Designing a nanobody against SpoIVB peptidase

The target is SpoIVB peptidase from Intestinibacillus sp. NTUH-41-i26.

Target sequence: MASDGEVHTGKAVILSNIDGDETKEYEIEILKLMPDARDGRDMLIRITDAGLLAKTGGIVQGMSGSPILQNGKIVGAVTHVLVNNPAEGYGILISNMLDEVLPNVTENAS

Starting nanobody: QVQLVETGGGLVQPGGSLRLSCTASGFNVGIGIMTWYRQAPGKQRELVAVIISLIDKTNYTDSVRGRFTISRDNTKNMVYLQMNSLKPEDTAVYYCNVLFGSSWGQGTQVTVSS

In silico complex, binder last:
């Protein structure tokens, strides 16, 4: 699994079973890393998976808490969807889930 | 949609133990990130524990570290919170959820009182 220094912008996947069947990988892009955020918005992500975009238009509520993988390693988890653009959302870095200080977690934005 | 059902709460004396259970629907507990929260009367809901199931790693808020243990059973799609050495300040309604999830169950009341 990825350490803090191994995460970078670029191609990644979300591992999720939002259809209620087998776990599937959905293609995404990590657009920006913001490791100083203390509210679960460490990554700006965009859905690039054509099937997911066609089916849902982007990130849905059931994807919160789904792991984000890059180069076969877990790098974080989906946390938020952008209200105005469901193709984009946020993720939390795995290092911020495992620090001695538990991240400041608030309710999702609608 | 994710649906959560919490059970196992009750009244317990200080120093006692309880094991909370969470049944999740619509989310794969074995791959996703699951959490426990609690909310005491008049306070904001606070994150208590997190499990990153894919790598079997956990973390806790400082007030429960060493006393509470989050775990899961992938075959039952369930998450647990083992609570030991309970204190009156642990009194709260306890909720499980996916990390940053917006759908909440009814919770389970834990009351620690002599």
């Amino acid at each position: 699994m990825a350490s803090d220094g191994e995460v970078h912008t670029g191609k990644a996947v979300i591992l999720s079973n939002i259809d209620g069947d087998e776990t599937k990988e959905y293609e995404i892009e990590i657009l920006k890393l913001m490791p100083d955020a203390r509210d679960g918005r460490d990554m700006l992500i965009r859905i690039t998976d054509a099937g997911l975009l066609a089916k849902t238009g982007g990130i849905v509520q059931g994807m919160s808490g789904s792991p984000i993988l890059q180069n076969g390693k877990i790098v974080g988890a989906v946390t938020h969807v952008l209200v105005n653009n469901p193709a984009e959302g946020y993720g939390i870095l795995i290092s911020n889930m495992l620090d001695e200080v538990l991240p400041n977690v608030t309710e999702n934005a609608s | 949609q994710v649906q959560l059902v919490e059970t196992g709460g009750g009244l317990v004396q200080p120093g006692g133990s309880l094991r909370l259970s969470c049944t999740a629907s619509g989310f794969n507990v074995g791959i996703g990130i699951m959490t426990w929260y609690r909310q005491a009367p008049g306070k904001q809901r606070e994150l208590v524990a997190v499990i990153i199931s894919l790598i079997d790693k956990t973390n806790y808020t400082d007030s429960v570290r060493g006393r509470f243990t989050i775990s899961r059973d992938n075959t039952k799609n369930m998450v647990y919170l083992q609570m030991n050495s309970l204190k009156p300040e642990d009194t709260a309604v306890y909720y499980c959820n996916v990390l940053f999830g917006s759908s909440w169950g009814q919770g389970t009341q834990v009351t620690v009182s002599s």

Every structure and binding outcome described here is computed rather than measured.

Trial 1 tests F100Y against the target: probably a wash, so the starting design remains the current lead. The binder's Phe100 (numbered sequentially along the chain) sits in CDR3 and rests against target Asp39, Gly40, Thr79, His80 and Val105. Tyrosine keeps all but Asp39, which suggests that the ring does the work and the hydroxyl adds little.

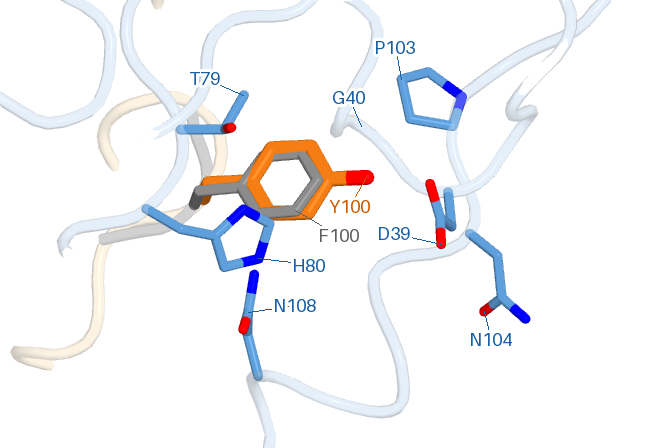
F100Y near target Asp39, Gly40, Thr79 and His80, with the old side chain gray, the new one orange and target residues blue. Throughout, dashed lines are the polar contacts of just the one model drawn; the text counts only contacts that most of the models share.

Under F27R and V98Q in trial 2, predicted affinity falls sharply. In the current lead, Phe27 of CDR1 touches target Gly65, and Val98 of CDR3 touches target Ser64. Both replacements trade a nonpolar side chain for a flexible polar one, and no reliable pose emerges. Either could be responsible, and neither is kept.

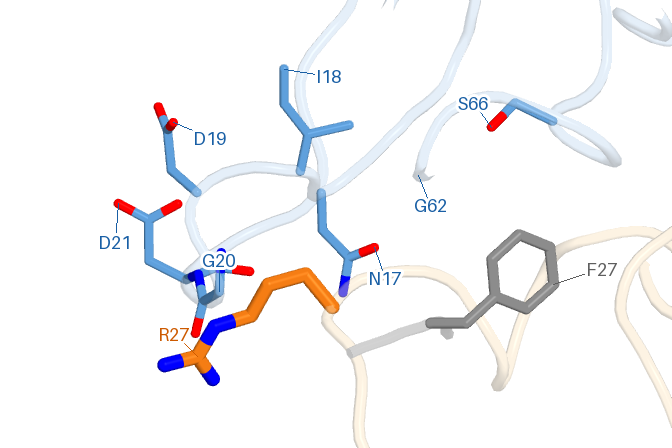
F27R laid onto the earlier design's pose, near target Asn17, Asp19, Gly62 and Ser66.

Put simply, G32Q with L54I in trial 3 is predicted to make the binder stick more tightly. In CDR1, Gly32 only grazes the target, whereas Gln32 hydrogen-bonds to the backbone of target Gly62 and Ser64 and lies against Gly65. In CDR2, Ile54 meets the same target residues as leucine did: Leu15, Pro67 and Ile74. The new hydrogen bonds are the likelier explanation, but the replacements come together and other contacts shift too. This variant becomes the current lead.

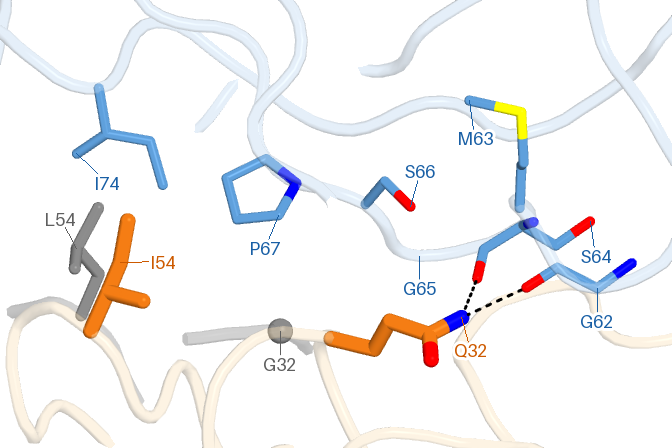
G32Q and L54I with target Gly62, Ser64, Gly65, Pro67 and Ile74.

Trial 4 tests I33T and V98Y: probably a large impairment. The binder's Ile33, in CDR1, forms a backbone hydrogen bond with target Gly65 and packs against target Met97. Threonine is smaller and more polar, while tyrosine adds bulk beside target Ser64. The variant cannot be placed with confidence, so the cause stays open, and both replacements are dropped.

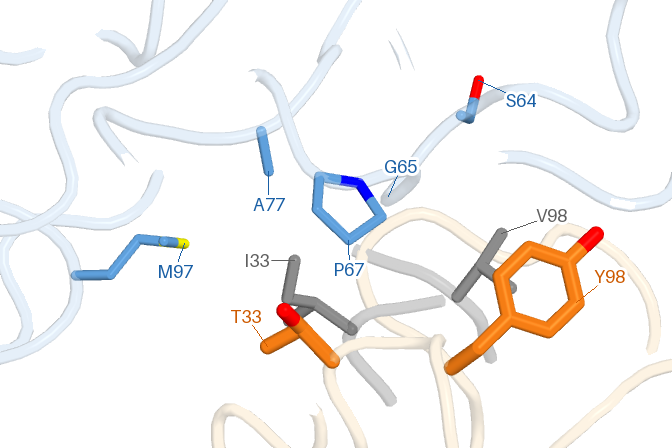
I33T and V98Y with target Ser64, Gly65, Ala77 and Met97.

Under I31F and S103N in trial 5, modelled affinity moves far downward. Ile31 of CDR1 nestles among target Leu15, Thr23 and Pro67, while Ser103 of CDR3 only brushes target Gln61. The variant has no dependable pose, and the more closely packed position 31 is the natural suspect.

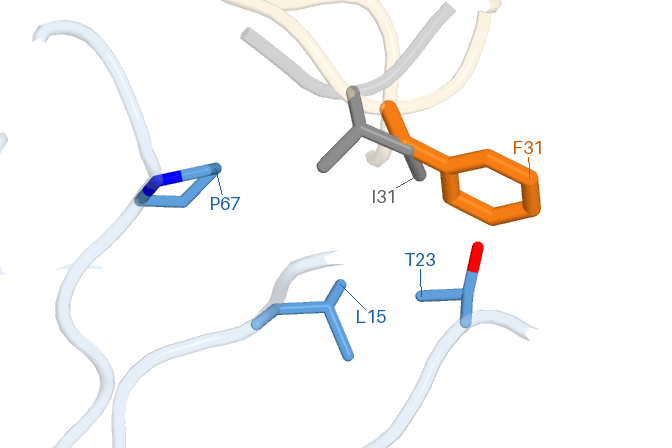
I31F beside target Leu15, Thr23 and Pro67.

In trial 6, I31F alone is predicted to make the binder stick much less tightly. Again no convincing complex forms, so this replacement suffices without S103N. Phenylalanine is still hydrophobic, which points to shape: its broad ring may not fit where isoleucine does. The current lead keeps Ile31.

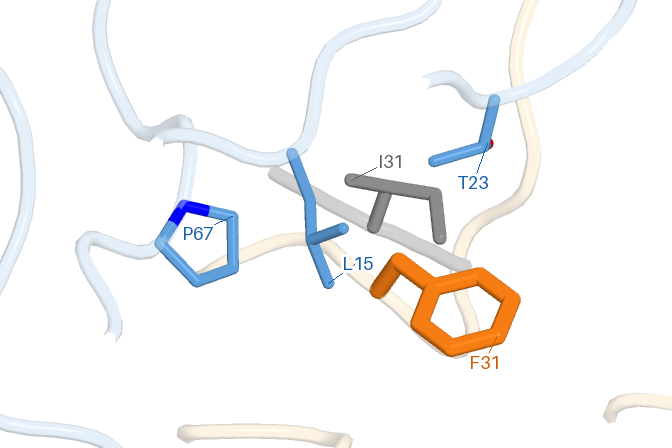
I31F alone, with target Leu15, Thr23 and Pro67.

Trial 7 tests G101A in CDR3: a large impairment is expected. Glycine lightly touches target Ser64, and alanine makes no lasting contact. Elsewhere, small gains and losses do not explain so big a drop. The loop may need a backbone shape that glycine adopts more easily, and Gly101 stays.

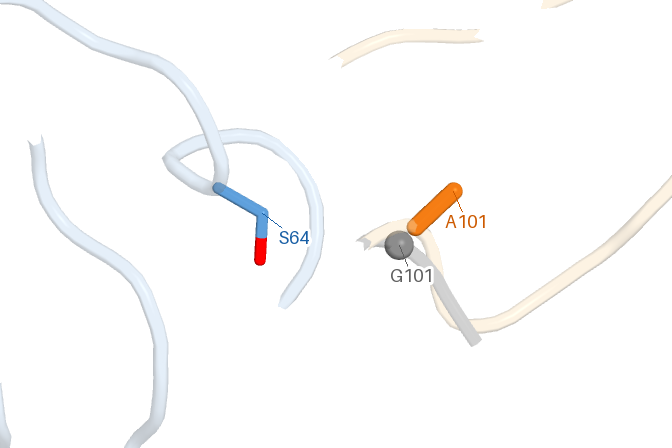
G101A beside target Ser64.

Under I52A and I54A in trial 8, computed affinity drops steeply. These CDR2 isoleucines cover a hydrophobic stretch of the target, the first on Ile94, Met97 and Leu98, the second on Leu15, Pro67 and Ile74. No trustworthy pose remains, presumably because two methyl groups bury too little of that surface. The share of each replacement is unknown, and neither is kept.

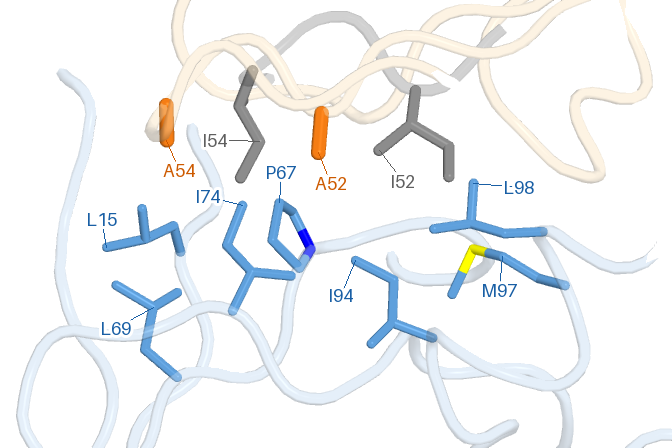
I52A and I54A with target Leu15, Pro67, Ile74, Ile94, Met97 and Leu98.

Put simply, Q32V in trial 9 is predicted to make the binder stick less tightly. Valine still touches target Gly65, but its side chain cannot hydrogen-bond to the backbone of target Gly62 and Ser64. This single replacement supports the view that glutamine contributes to the gain in trial 3, and Gln32 stays.

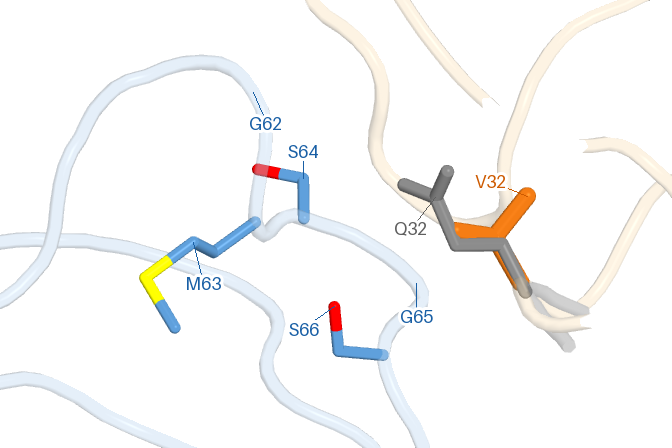
Q32V with target Gly62, Ser64 and Gly65.

Trial 10 tests I54M: probably a large impairment. Methionine keeps target Leu15 and Pro67 but loses Ile74, and the binder's Gln32 loses both hydrogen bonds, though a few contacts form elsewhere. Since leucine and isoleucine both reach target Ile74, a branched side chain may seat this region better than a long flexible one. The current lead is unchanged.

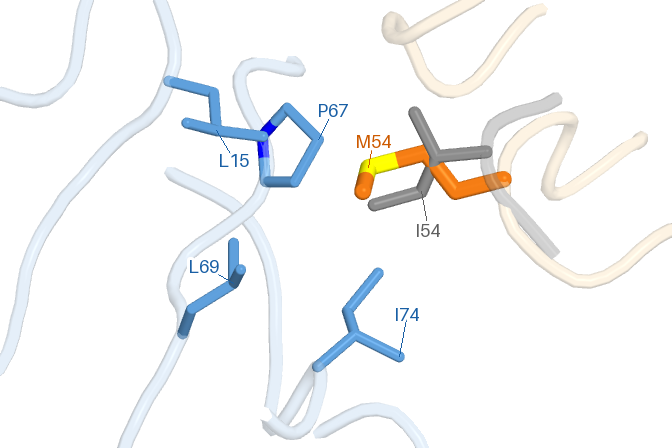
I54M with target Leu15, Pro67, Leu69 and Ile74.

Under I31Y and Q32I in trial 11, predicted affinity moves sharply downward. The pair puts a ring beside target Leu15, Thr23 and Pro67 and removes the amide that bonds to the target backbone. No reliable pose results, consistent with trials 6 and 9, and the pair is set aside.

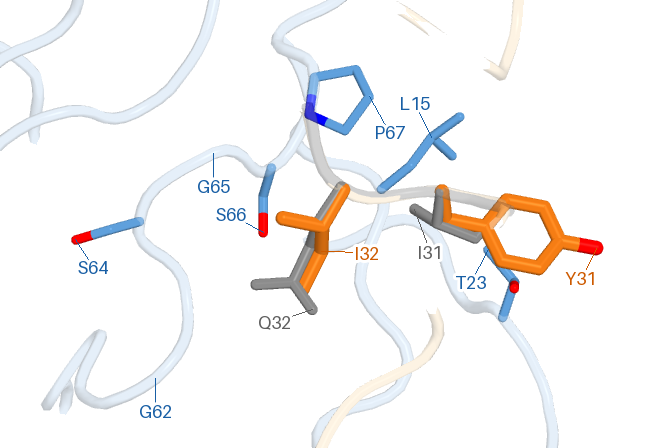
I31Y and Q32I with target Leu15, Thr23, Gly62, Ser64 and Pro67.

In trial 12, F100H is expected to make the binder hold the target far less tightly. Of phenylalanine's partners, histidine keeps only target Thr79. The binder's Asn59 and Arg65 also lose hydrogen bonds to the backbone of target Met97 and Glu100, respectively. With tyrosine tolerated, the site seems to prefer a six-membered ring to a smaller, more polar one. Phe100 stays.

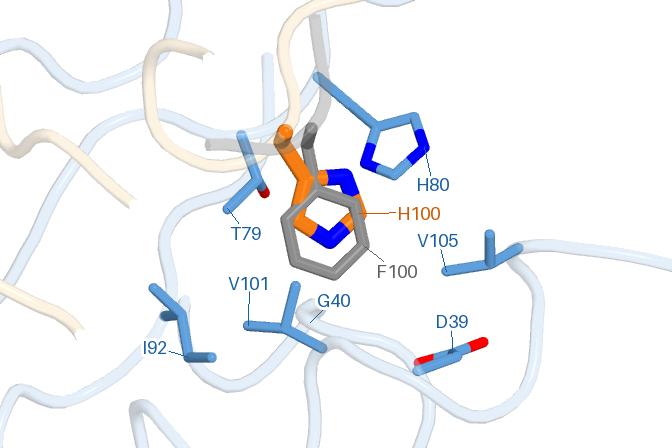
F100H with target Asp39, Gly40, Thr79, His80 and Val105.

Trial 13 tests I52V: probably a wash. Valine keeps target Ile94 and Leu98 but loses Met97, while the binder's Lys57 gains contact with target Leu98 and its Ser102 bonds to target Gln61. A slightly shorter hydrophobic side chain appears adequate, but the current lead retains Ile52.

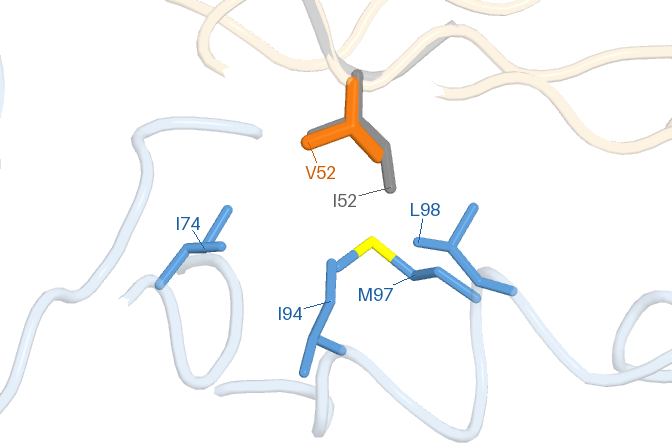
I52V with target Ile94, Met97 and Leu98.

Under V50L in trial 14, modelled affinity moves upward. Val50 of CDR2 hardly reaches target Met97 and Leu102, whereas the longer leucine settles against Met97. It plausibly fills a gap beside a nonpolar side chain that the binder already contacts. This variant becomes the current lead.

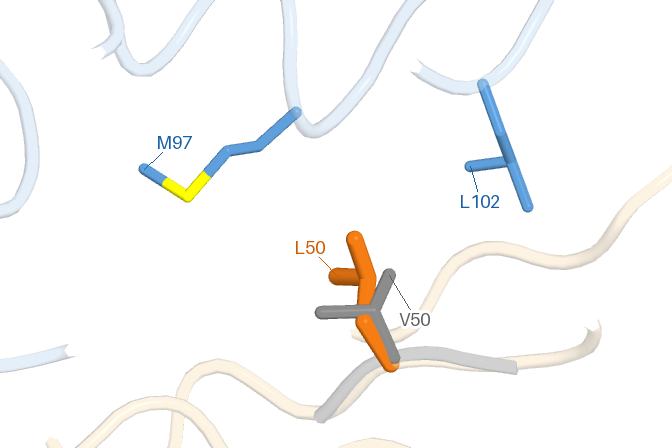
V50L with target Met97 and Leu102.

Put simply, I33V with S102D in trial 15 is predicted to leave the binder sticking about as before. Val33 loses target Ala77 but keeps the backbone bond to target Gly65 and the contact with Met97. In CDR3, Asp102 hydrogen-bonds to target Gln61, as serine does, and also packs against it. Both look tolerated, although opposing effects could cancel. Neither is carried forward.

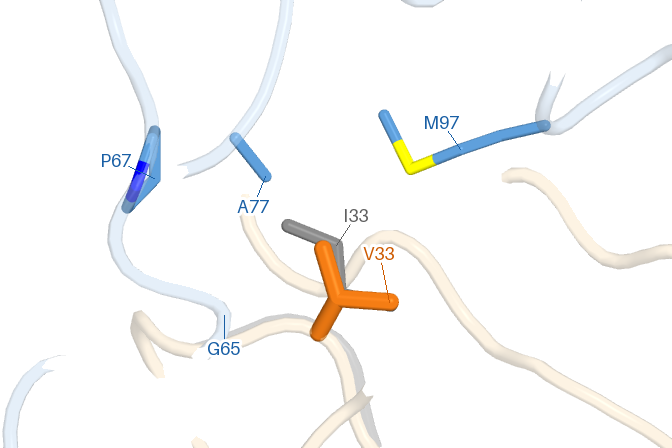
I33V with target Gly65, Ala77 and Met97.

Trial 16 tests I31Q and Q32L: probably a large impairment. Gln31 gains a hydrogen bond to target Thr23 but gives up Leu15 and Pro67. Leu32 touches target Pro67 instead of bonding to Gly62 and Ser64, and the binder's Ile33 loses its backbone bond to target Gly65. CDR1 seems to need its nonpolar and polar side chains in the existing order, which the current lead keeps.

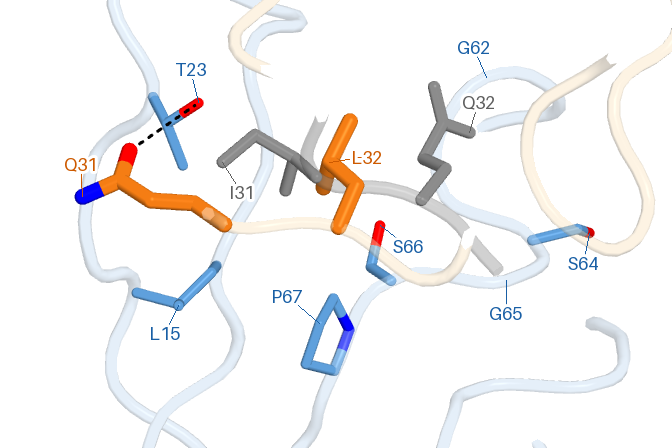
I31Q and Q32L with target Leu15, Thr23, Gly62, Ser64 and Pro67.

Under G101Y in trial 17, predicted affinity falls steeply. Tyrosine reaches target Gly62, but the binder's Gln32 loses its hydrogen bond to that residue and its Ile31 loses target Pro67. Small alanine and large tyrosine both fare poorly, suggesting that this CDR3 position depends on glycine's flexibility or lack of a side chain. The replacement is dropped.

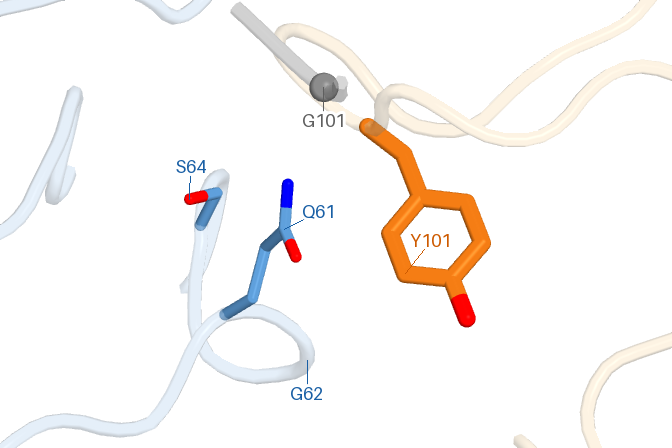
G101Y with target Gln61, Gly62 and Ser64.

The best design overall carries G32Q, V50L and L54I. It is predicted to bind far better than the starting nanobody, with a confidently modelled interface.

Final sequence: QVQLVETGGGLVQPGGSLRLSCTASGFNVGIQIMTWYRQAPGKQRELVALIISIIDKTNYTDSVRGRFTISRDNTKNMVYLQMNSLKPEDTAVYYCNVLFGSSWGQGTQVTVSS

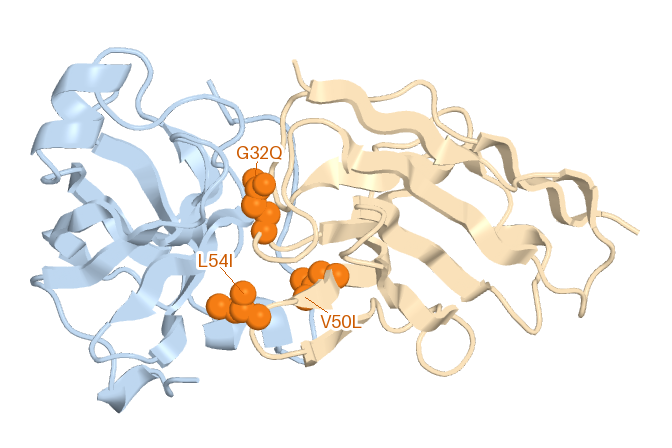
The final complex, with the target pale blue, the binder pale orange and the side chains changed from the start as orange spheres.

Against this target, the predictions favor a binder that hydrogen-bonds to the target backbone from Gly62 to Gly65 and covers the nearby nonpolar surface. In CDR1, that means isoleucine at 31, glutamine at 32, and isoleucine or perhaps valine at 33, whose backbone pairs with target Gly65. In CDR2, they favor branched hydrophobic side chains: leucine at 50 against target Met97, isoleucine or valine at 52 on the same helix, and isoleucine or perhaps leucine at 54 against target Pro67 and Ile74. In CDR3, they favor phenylalanine or tyrosine at 100, followed by glycine.

They disfavor a ring at binder position 31, a nonpolar substitute for Gln32, methionine at 54, histidine at 100, added bulk at 101, and trimming both 52 and 54 to alanine. The binder's Phe27 and Val98 are changed only in pairs that fare poorly, so keeping them is prudent, although their individual roles remain unresolved.